# A nanobody against a toad interleukin-19-like protein

The surface this nanobody covers is helical, with nonpolar side chains set among polar and charged ones. It belongs to an interleukin-19-like protein from Bufo, and the sequence shown may be a single domain. All structures and binding outcomes here are computed, not measured.

Target sequence: MRTLFGYPGIVVFWIIRILGSNAIGNQCPVSTDIKEFKRSFEKVKDFLYDKDTITDVTLLKAKVLKHIQPFEQCCFLRNLGNFYVINVFPVLELSPVEQQRVLIHLANSVLSFSKELNKCHTDLRCPCGQQSHTIMKQFKEDYFKISATNAPIKAIGELNILFHWIEKNFLP

Starting nanobody sequence: QVQLQESGGGLVQPGGSLRLSCAASGSVSTISNTGWYRQPPGKQREWVATIFDDGLLLYADSVKGRFAISRDNAKNTVYLQMNDLKPEDTAVYYCNALAPYSSSWGQGTQVTVSS

Predicted starting complex, target first:
């Protein structure tokens, strides 16, 4: 538990612990501030609350997330983040300019997080296996079966499930 | 930026086949996936099939087994082979290319399945 540059490694240590020091060791250190990332999501959730009318489908199933092997968790997060950046955020347009600004801020937070995971993958510290591939395939199938209008709203709303899973698996 | 041009639509009898083409130009190396959508008369646009840059193919249940999506990287073109066509396949078919920060649509091509 030590510093990178003269004072306290607490921030670096927490970031490493958040992303998998408990589950898979120091496999992919990230500088992403998870608390700020979650705050950005909460602002979007506040104005998307009434827009998500899909109640009979869950894209991020808690039982599936619970059983992801620790060594595949980084790759799953990487693939999911890349999916949001490519398929979810670019297709959602909100009429009030203030809501669109908040949405773009969340999208940039997801992008920044995904870039760090992509770097870990390129550096062979974020290995992929069959489990993460299978889970992502099913997620994509379920996503595209939802109407094009509702699917992005549903997927963004379900980031609450992802944050709960991250907090449970990567914090003491 | 990506521009898309669909072609290959037309009139066909039930049981027949058509092949749709979606030619991409511009920043084509950025495309992560290309999908086909269709809008039946008086209905909302619905998803048909998607091909991803890693080769994964996904199909809507209503077309699985009858339609096949494929890609020719040399021509920057995605195809939708439609076999065993039925009257309910009548629609305007659109292709869509998704890349980081962008979504591009073609103009659509009419497919009519009628006796």
């Amino acid at each position: 538990m030590r510093t990178l540059f003269g004072y306290p490694g607490i921030v670096v240590f927490w970031i490493i612990r958040i992303l998998g020091s408990n589950a898979i060791g120091n496999q992919c250190p990230v500088s992403t501030d998870i608390k700020e990332f979650k705050r950005s999501f909460e602002k979007v959730k506040d104005f998307l609350y009434d827009k998500d009318t899909i109640t009979d489908v869950t894209l991020l199933k808690a039982k599936v997330l619970k059983h992801i092997q620790p060594f595949e968790q980084c790759c799953f997060l990487r693939n999911l983040g890349n999916f949001y950046v490519i398929n979810v955020f670019p297709v959602l347009e909100l009429s009030p300019v203030e809501q669109q600004r908040v949405l773009i801020h969340l999208a940039n937070s997801v992008l920044s997080f995904s870039k760090e995971l992509n770097k870990c993958h390129t550096d062979l510290r974020c290995p992929c296996g069959q489990q993460s591939h299978t889970i992502m395939k099913q997620f994509k199938e379920d996503y595209f079966k939802i109407s094009a209008t509702n699917a992005p709203i549903k997927a963004i709303g379900e980031l609450n499930i992802l944050f709960h899973w991250i907090e449970k698996n990567f914090l003491p | 930026q990506v521009q898309l041009q669909e072609s290959g639509g037309g009139l066909v009898q039930p049981g027949g086949s058509l092949r749709l083409s979606c030619a991409a130009s511009g920043s084509v190396s950025t495309i992560s996936n290309t999908g086909w959508y269709r809008q039946p008369p008086g209905k909302q646009r619905e998803w048909v099939a998607t091909i991803f840059d890693d080769g994964l193919l996904l199909y809507a249940d209503s077309v699985k087994g009858r339609f096949a999506i494929s890609r020719d990287n040399a021509k920057n073109t995605v195809y939708l082979q439609m076999n065993d066509l039925k009257p309910e396949d009548t629609a305007v078919y659109y292709c869509n290319a998704l890349a980081p920060y962008s979504s591009s649509w073609g103009q659509g091509t009419q497919v009519t399945v009628s006796s």

Numbering runs sequentially along each chain, without an antibody numbering scheme. Every swap is made in the binder, and each design is compared with the parent sequence, meaning the best one so far.

At the start, the binder's CDR1 and CDR3 loops meet target I86, N87 and L111. CDR2 and the framework cover target K137, K140, E141, F144 and K145.

## The CDR loops on the helical surface

Would you be able to tell me whether F52K damages the interface?

Result: Yes, predicted binding suffers badly. In the parent sequence, F52 of CDR2 lies against target K140 and F144, whereas the variant has no reliable placement on the target. Lysine probably fails because it removes an aromatic partner for F144 and brings a positive charge near K140.

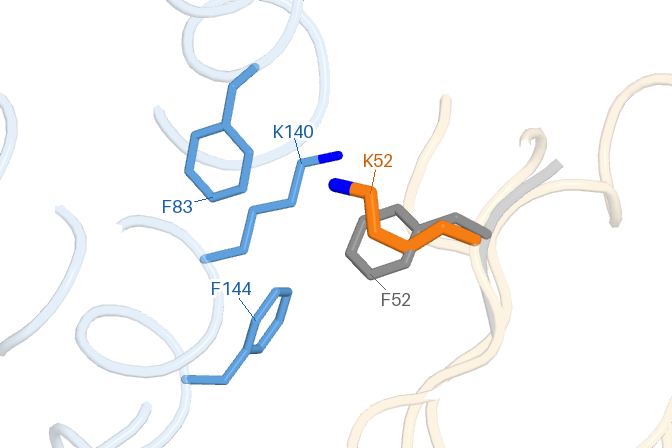
F52K is laid onto the earlier pose near target F83, K140 and F144, with the old side chain gray, the new one orange and target residues blue. The close-ups each come from a single predicted structure, whose polar contacts are dashed; only those that persist from model to model count as bonds in the text.

How does S32R/Y101S compare with the parent sequence in predicted affinity?

Result: It falls far short. S32 in CDR1 normally rests on target I86, and Y101 in CDR3 on target L111. The variant yields no dependable model of the complex. Arginine may crowd the first site, and serine may leave the second uncovered, but their effects cannot be separated.

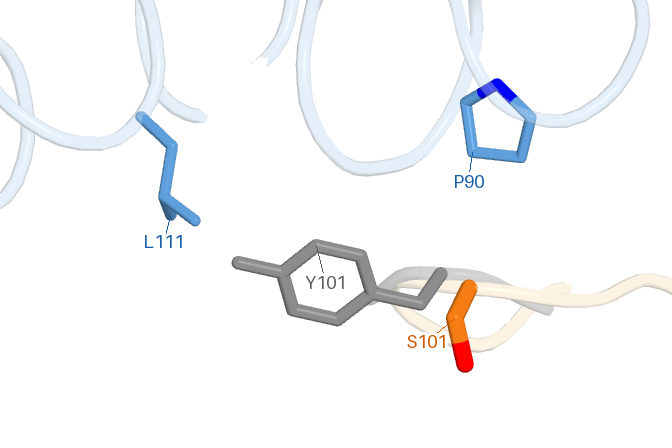
Y101S is shown with target P90 and L111.

If the L98W variant were made, would it lose grip on the target?

Result: Yes, its grip is expected to loosen. L98 in CDR3 sits against target N87, and with tryptophan the binding pose becomes uncertain. A broad, rigid ring may be hard to fit beside this small polar residue.

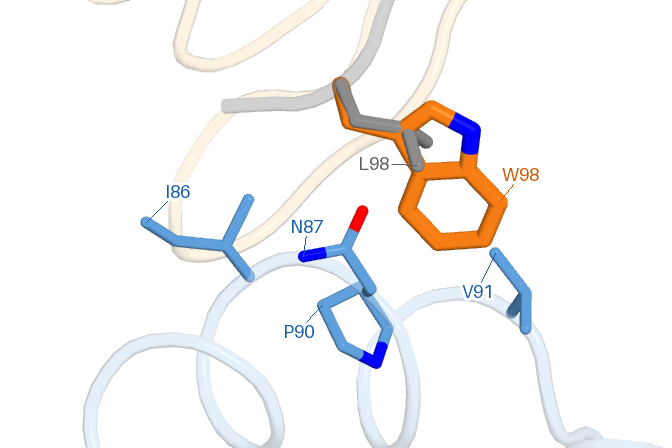
L98W is laid onto the earlier pose near target I86, N87, P90 and V91.

If L56I/Y101R were made, would you call the result a stronger or weaker binder?

Result: Much weaker, by prediction. The parent's L56, in CDR2, touches target K137 while Y101 covers target L111, but the variant cannot be placed with confidence. A charge beside nonpolar L111 is a plausible cause, although isoleucine's different branching could also contribute.

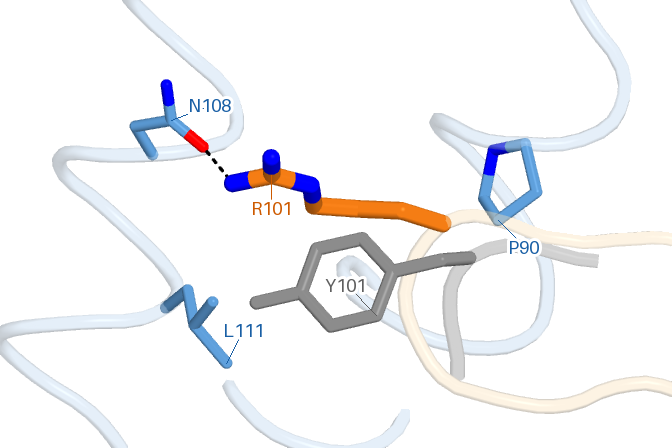
Y101R is shown with target P90, N108 and L111.

Can you tell me whether Y101W harms the interface?

Result: No, predicted binding holds about level, and the parent sequence is retained. Tryptophan keeps tyrosine's contact with target L111 and also reaches target A107. This nonpolar patch seems to accept a larger ring without rewarding the added contact.

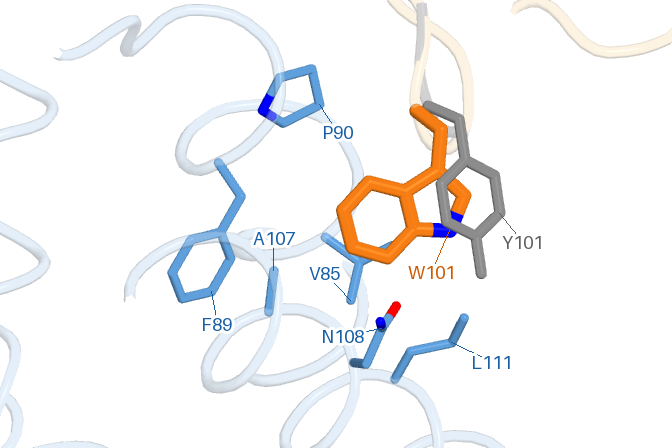
Y101W is shown with target V85, F89, P90, A107, N108 and L111.

## CDR1 and the surroundings of target I86

Where does S32F stand against the parent sequence in predicted affinity?

Result: Far below it. Serine fits against target I86, while phenylalanine leaves the complex without a trustworthy pose. A hydrophobic ring might seem a natural partner for isoleucine, but there may be too little room for one.

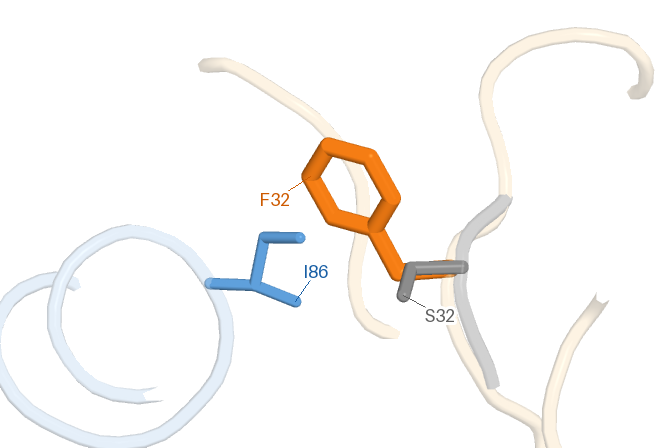
S32F is laid onto the earlier pose beside target I86.

Would the S32T variant lose its grip on the target?

Result: Yes, the modelled grip loosens. Threonine keeps the hydroxyl and adds only a methyl group, yet serine's contact with target I86 gives way to an uncertain pose. Even a small branch may disturb the fit or the shape of the loop.

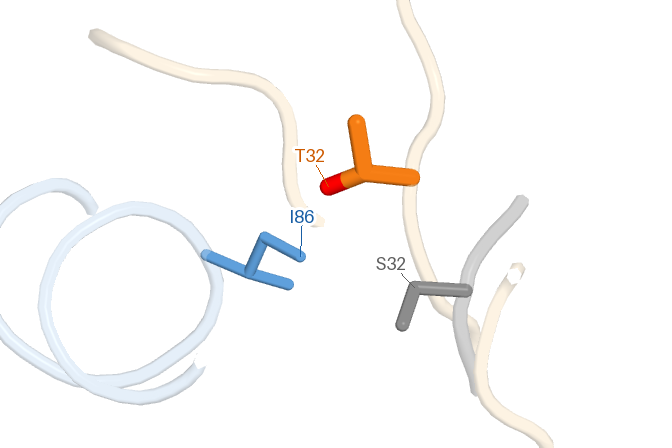
S32T is shown beside target I86.

Would you expect S32Y/F52N to make a stronger or weaker binder?

Result: A much weaker one is predicted. The swaps replace the small residue at target I86 and the ring against target K140 and F144, and no convincing pose emerges. Added bulk at 32 and lost aromatic surface at 52 both echo earlier losses, so neither can be singled out.

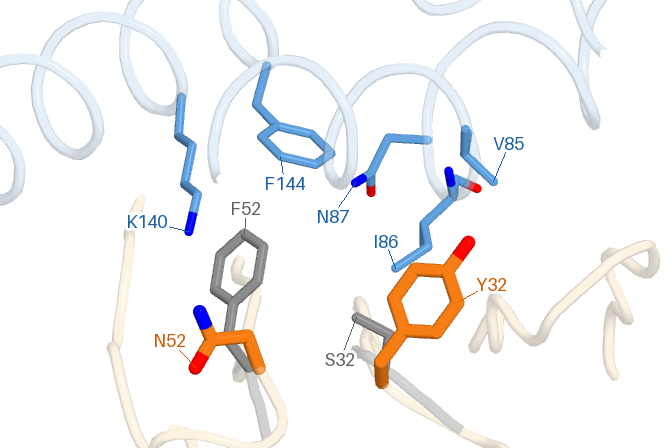
S32Y/F52N is laid onto the earlier pose near target V85, I86, N87, K140 and F144.

Could you say whether S32H damages the interface?

Result: Yes, binding is predicted to suffer. With histidine replacing the serine that meets target I86, the nanobody's placement is unreliable. Polar and nonpolar replacements have both fared poorly, which suggests that size or shape matters more here than polarity.

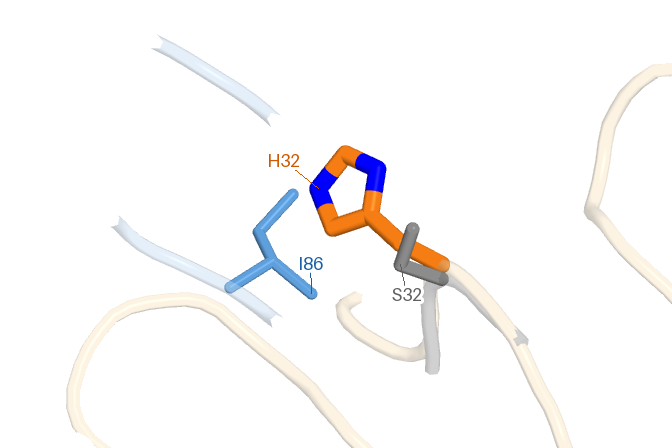
S32H is shown beside target I86.

How does the predicted affinity of T34V compare with that of the parent sequence?

Result: It matches closely, and the swap is not carried forward. Neither threonine nor the similarly shaped valine makes steady contact with the target from this CDR1 position. Elsewhere, binder L58 gains contact with target F144 and binder Y101 hydrogen-bonds to target N108, with no clear benefit.

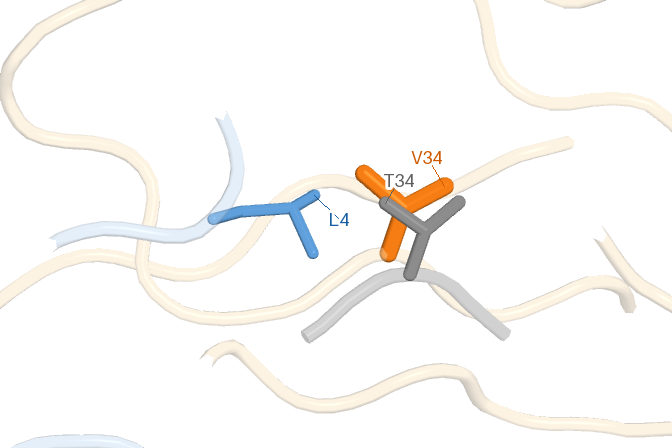
T34V is shown with target L4.

## Around target N87 and L111

If T50Q/L98I were made, would the nanobody lose grip?

Result: Yes, a looser grip is predicted. In the parent sequence, T50 of CDR2 only grazes target F144, and L98 leans on target N87. The variant has no well-defined pose. The longer glutamine or the branching of isoleucine near the backbone could be responsible.

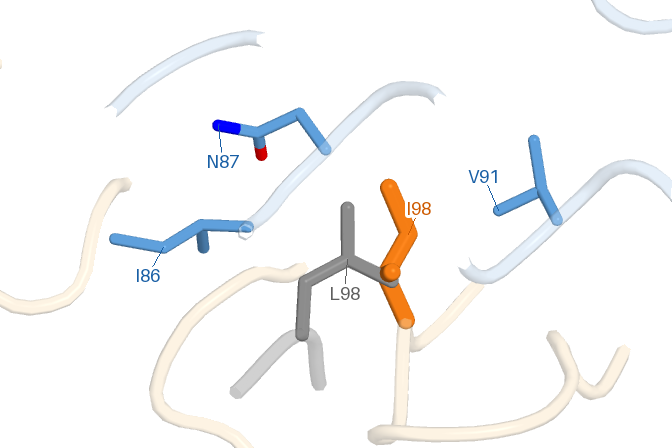
L98I is shown with target I86, N87 and V91.

Would you call L98R a stronger or weaker binder?

Result: Stronger, as modelled, and it becomes the parent sequence. Arginine lies against target N87 just as leucine does, so the contacts alone do not explain the gain. A flexible chain with a polar tip may suit asparagine better than leucine or a rigid tryptophan does.

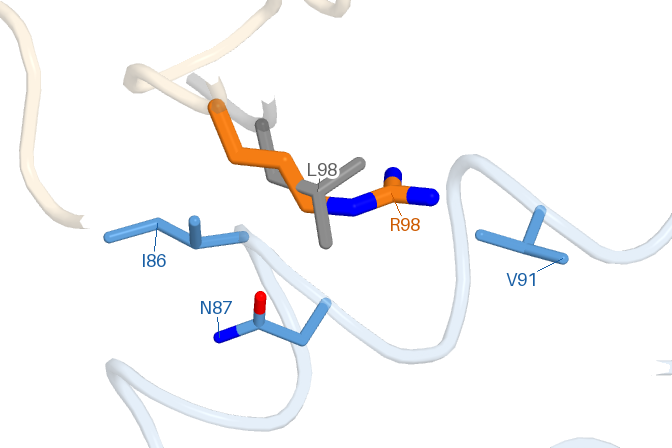
L98R is shown with target I86, N87 and V91.

Would you be able to say whether Y101L, added to L98R, damages the interface?

Result: No, predicted binding benefits greatly, and this becomes the parent sequence. Leucine keeps the contact with target L111, adds one with target V85, and forms a backbone-to-backbone hydrogen bond with V85. Binder R98 also gains a hydrogen bond to target N87. A nonpolar side chain more compact than tyrosine or tryptophan probably lets CDR3 settle closer.

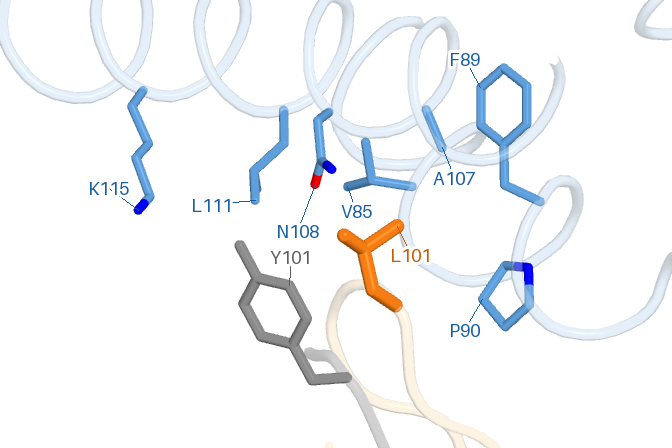
Y101L is shown with target V85, F89, P90, A107, N108, L111 and K115.

## The loops facing target I86, K140 and V91

How does S32A/D54L measure up to the parent sequence in predicted affinity?

Result: It falls well short, by a large margin. Alanine still touches target I86, as serine does. In CDR2, D54 brushes target K140, whereas leucine has no steady target contact. Losing a negative charge near that lysine may matter, as may losing serine's hydroxyl, but the pair does not reveal which.

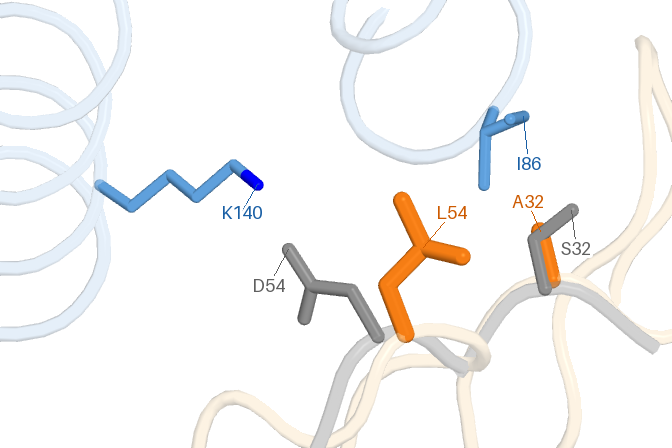
S32A/D54L is shown with target I86 and K140.

If the S32P/L56Q variant were made, would its hold on the target slacken?

Result: Yes, it is expected to slacken. Proline loses serine's contact with target I86, and glutamine trades leucine's packing on target K137 for a hydrogen bond to target K140. Binder N33 and R98 now touch I86 and binder L101 reaches target A107, but N33 loses its hydrogen bond to target N87. The new contacts apparently do not repay the losses, and neither swap is tested alone.

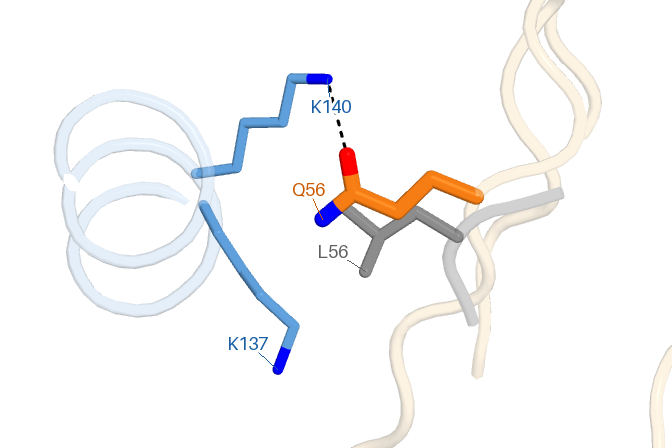
L56Q is shown with target K137 and K140.

If P100V/S103Q were made, would you call the result stronger or weaker?

Result: Stronger, by prediction, and both CDR3 swaps are kept. Valine preserves proline's contact with target I86 and adds target L111. S103 only skims target P90 and V91, while the longer glutamine rests against V91. Binder R98 gives up a hydrogen bond to the backbone of target N87, though it stays hydrogen-bonded to that residue. Fuller coverage of the nonpolar surface may explain the gain, which belongs to the pair.

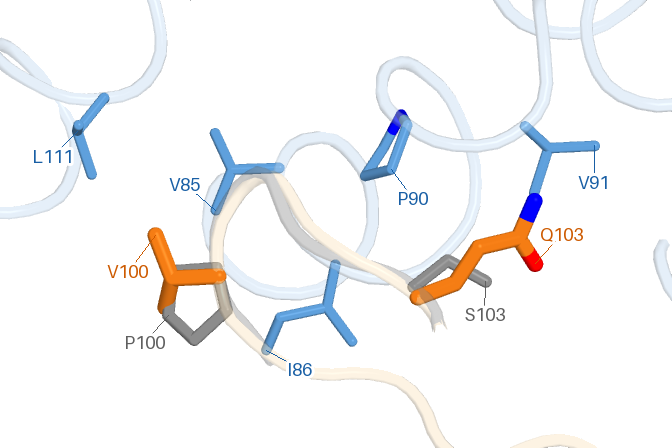
P100V/S103Q is shown with target V85, I86, P90, V91 and L111.

## What the target wants from a binder

The best design overall is L98R/P100V/Y101L/S103Q, with every change in CDR3. Its interface is modelled with confidence, and it is predicted to bind far better than the starting nanobody.

Final nanobody sequence: QVQLQESGGGLVQPGGSLRLSCAASGSVSTISNTGWYRQPPGKQREWVATIFDDGLLLYADSVKGRFAISRDNAKNTVYLQMNDLKPEDTAVYYCNARAVLSQSWGQGTQVTVSS

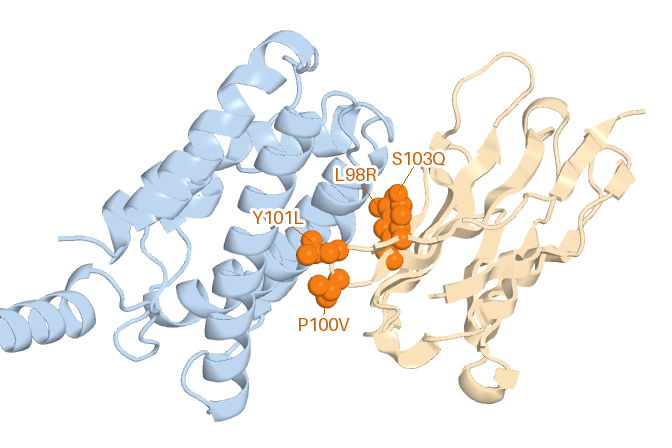
The whole final complex is shown with the target pale blue, the binder pale orange and the side chains that differ from the start as orange spheres.

The predictions favor a CDR3 that covers target V85, I86 and L111 with compact nonpolar side chains. Leucine at binder position 101 is the clearest case, since aromatic rings do less well there. Arginine is favored at 98, where it joins binder N33 in hydrogen-bonding to target N87. Binder V100 and Q103 are supported as a pair, with the glutamine reaching target V91.

Elsewhere, the predictions favor keeping the small serine at 32 against target I86 and the aromatic F52 against target K140 and F144. Binder L56 and L58 cover target K137, K140 and E141. In the framework, W47 touches target F144 and D61 forms a salt bridge with target K145, though these two and L58 are never varied.

The swaps to avoid, on these predictions, are larger residues at 32, lysine at 52 and tryptophan at 98. Serine or arginine at 101, asparagine at 52 and changes at 50, 54 and 56 also call for caution, although each appears only alongside another swap.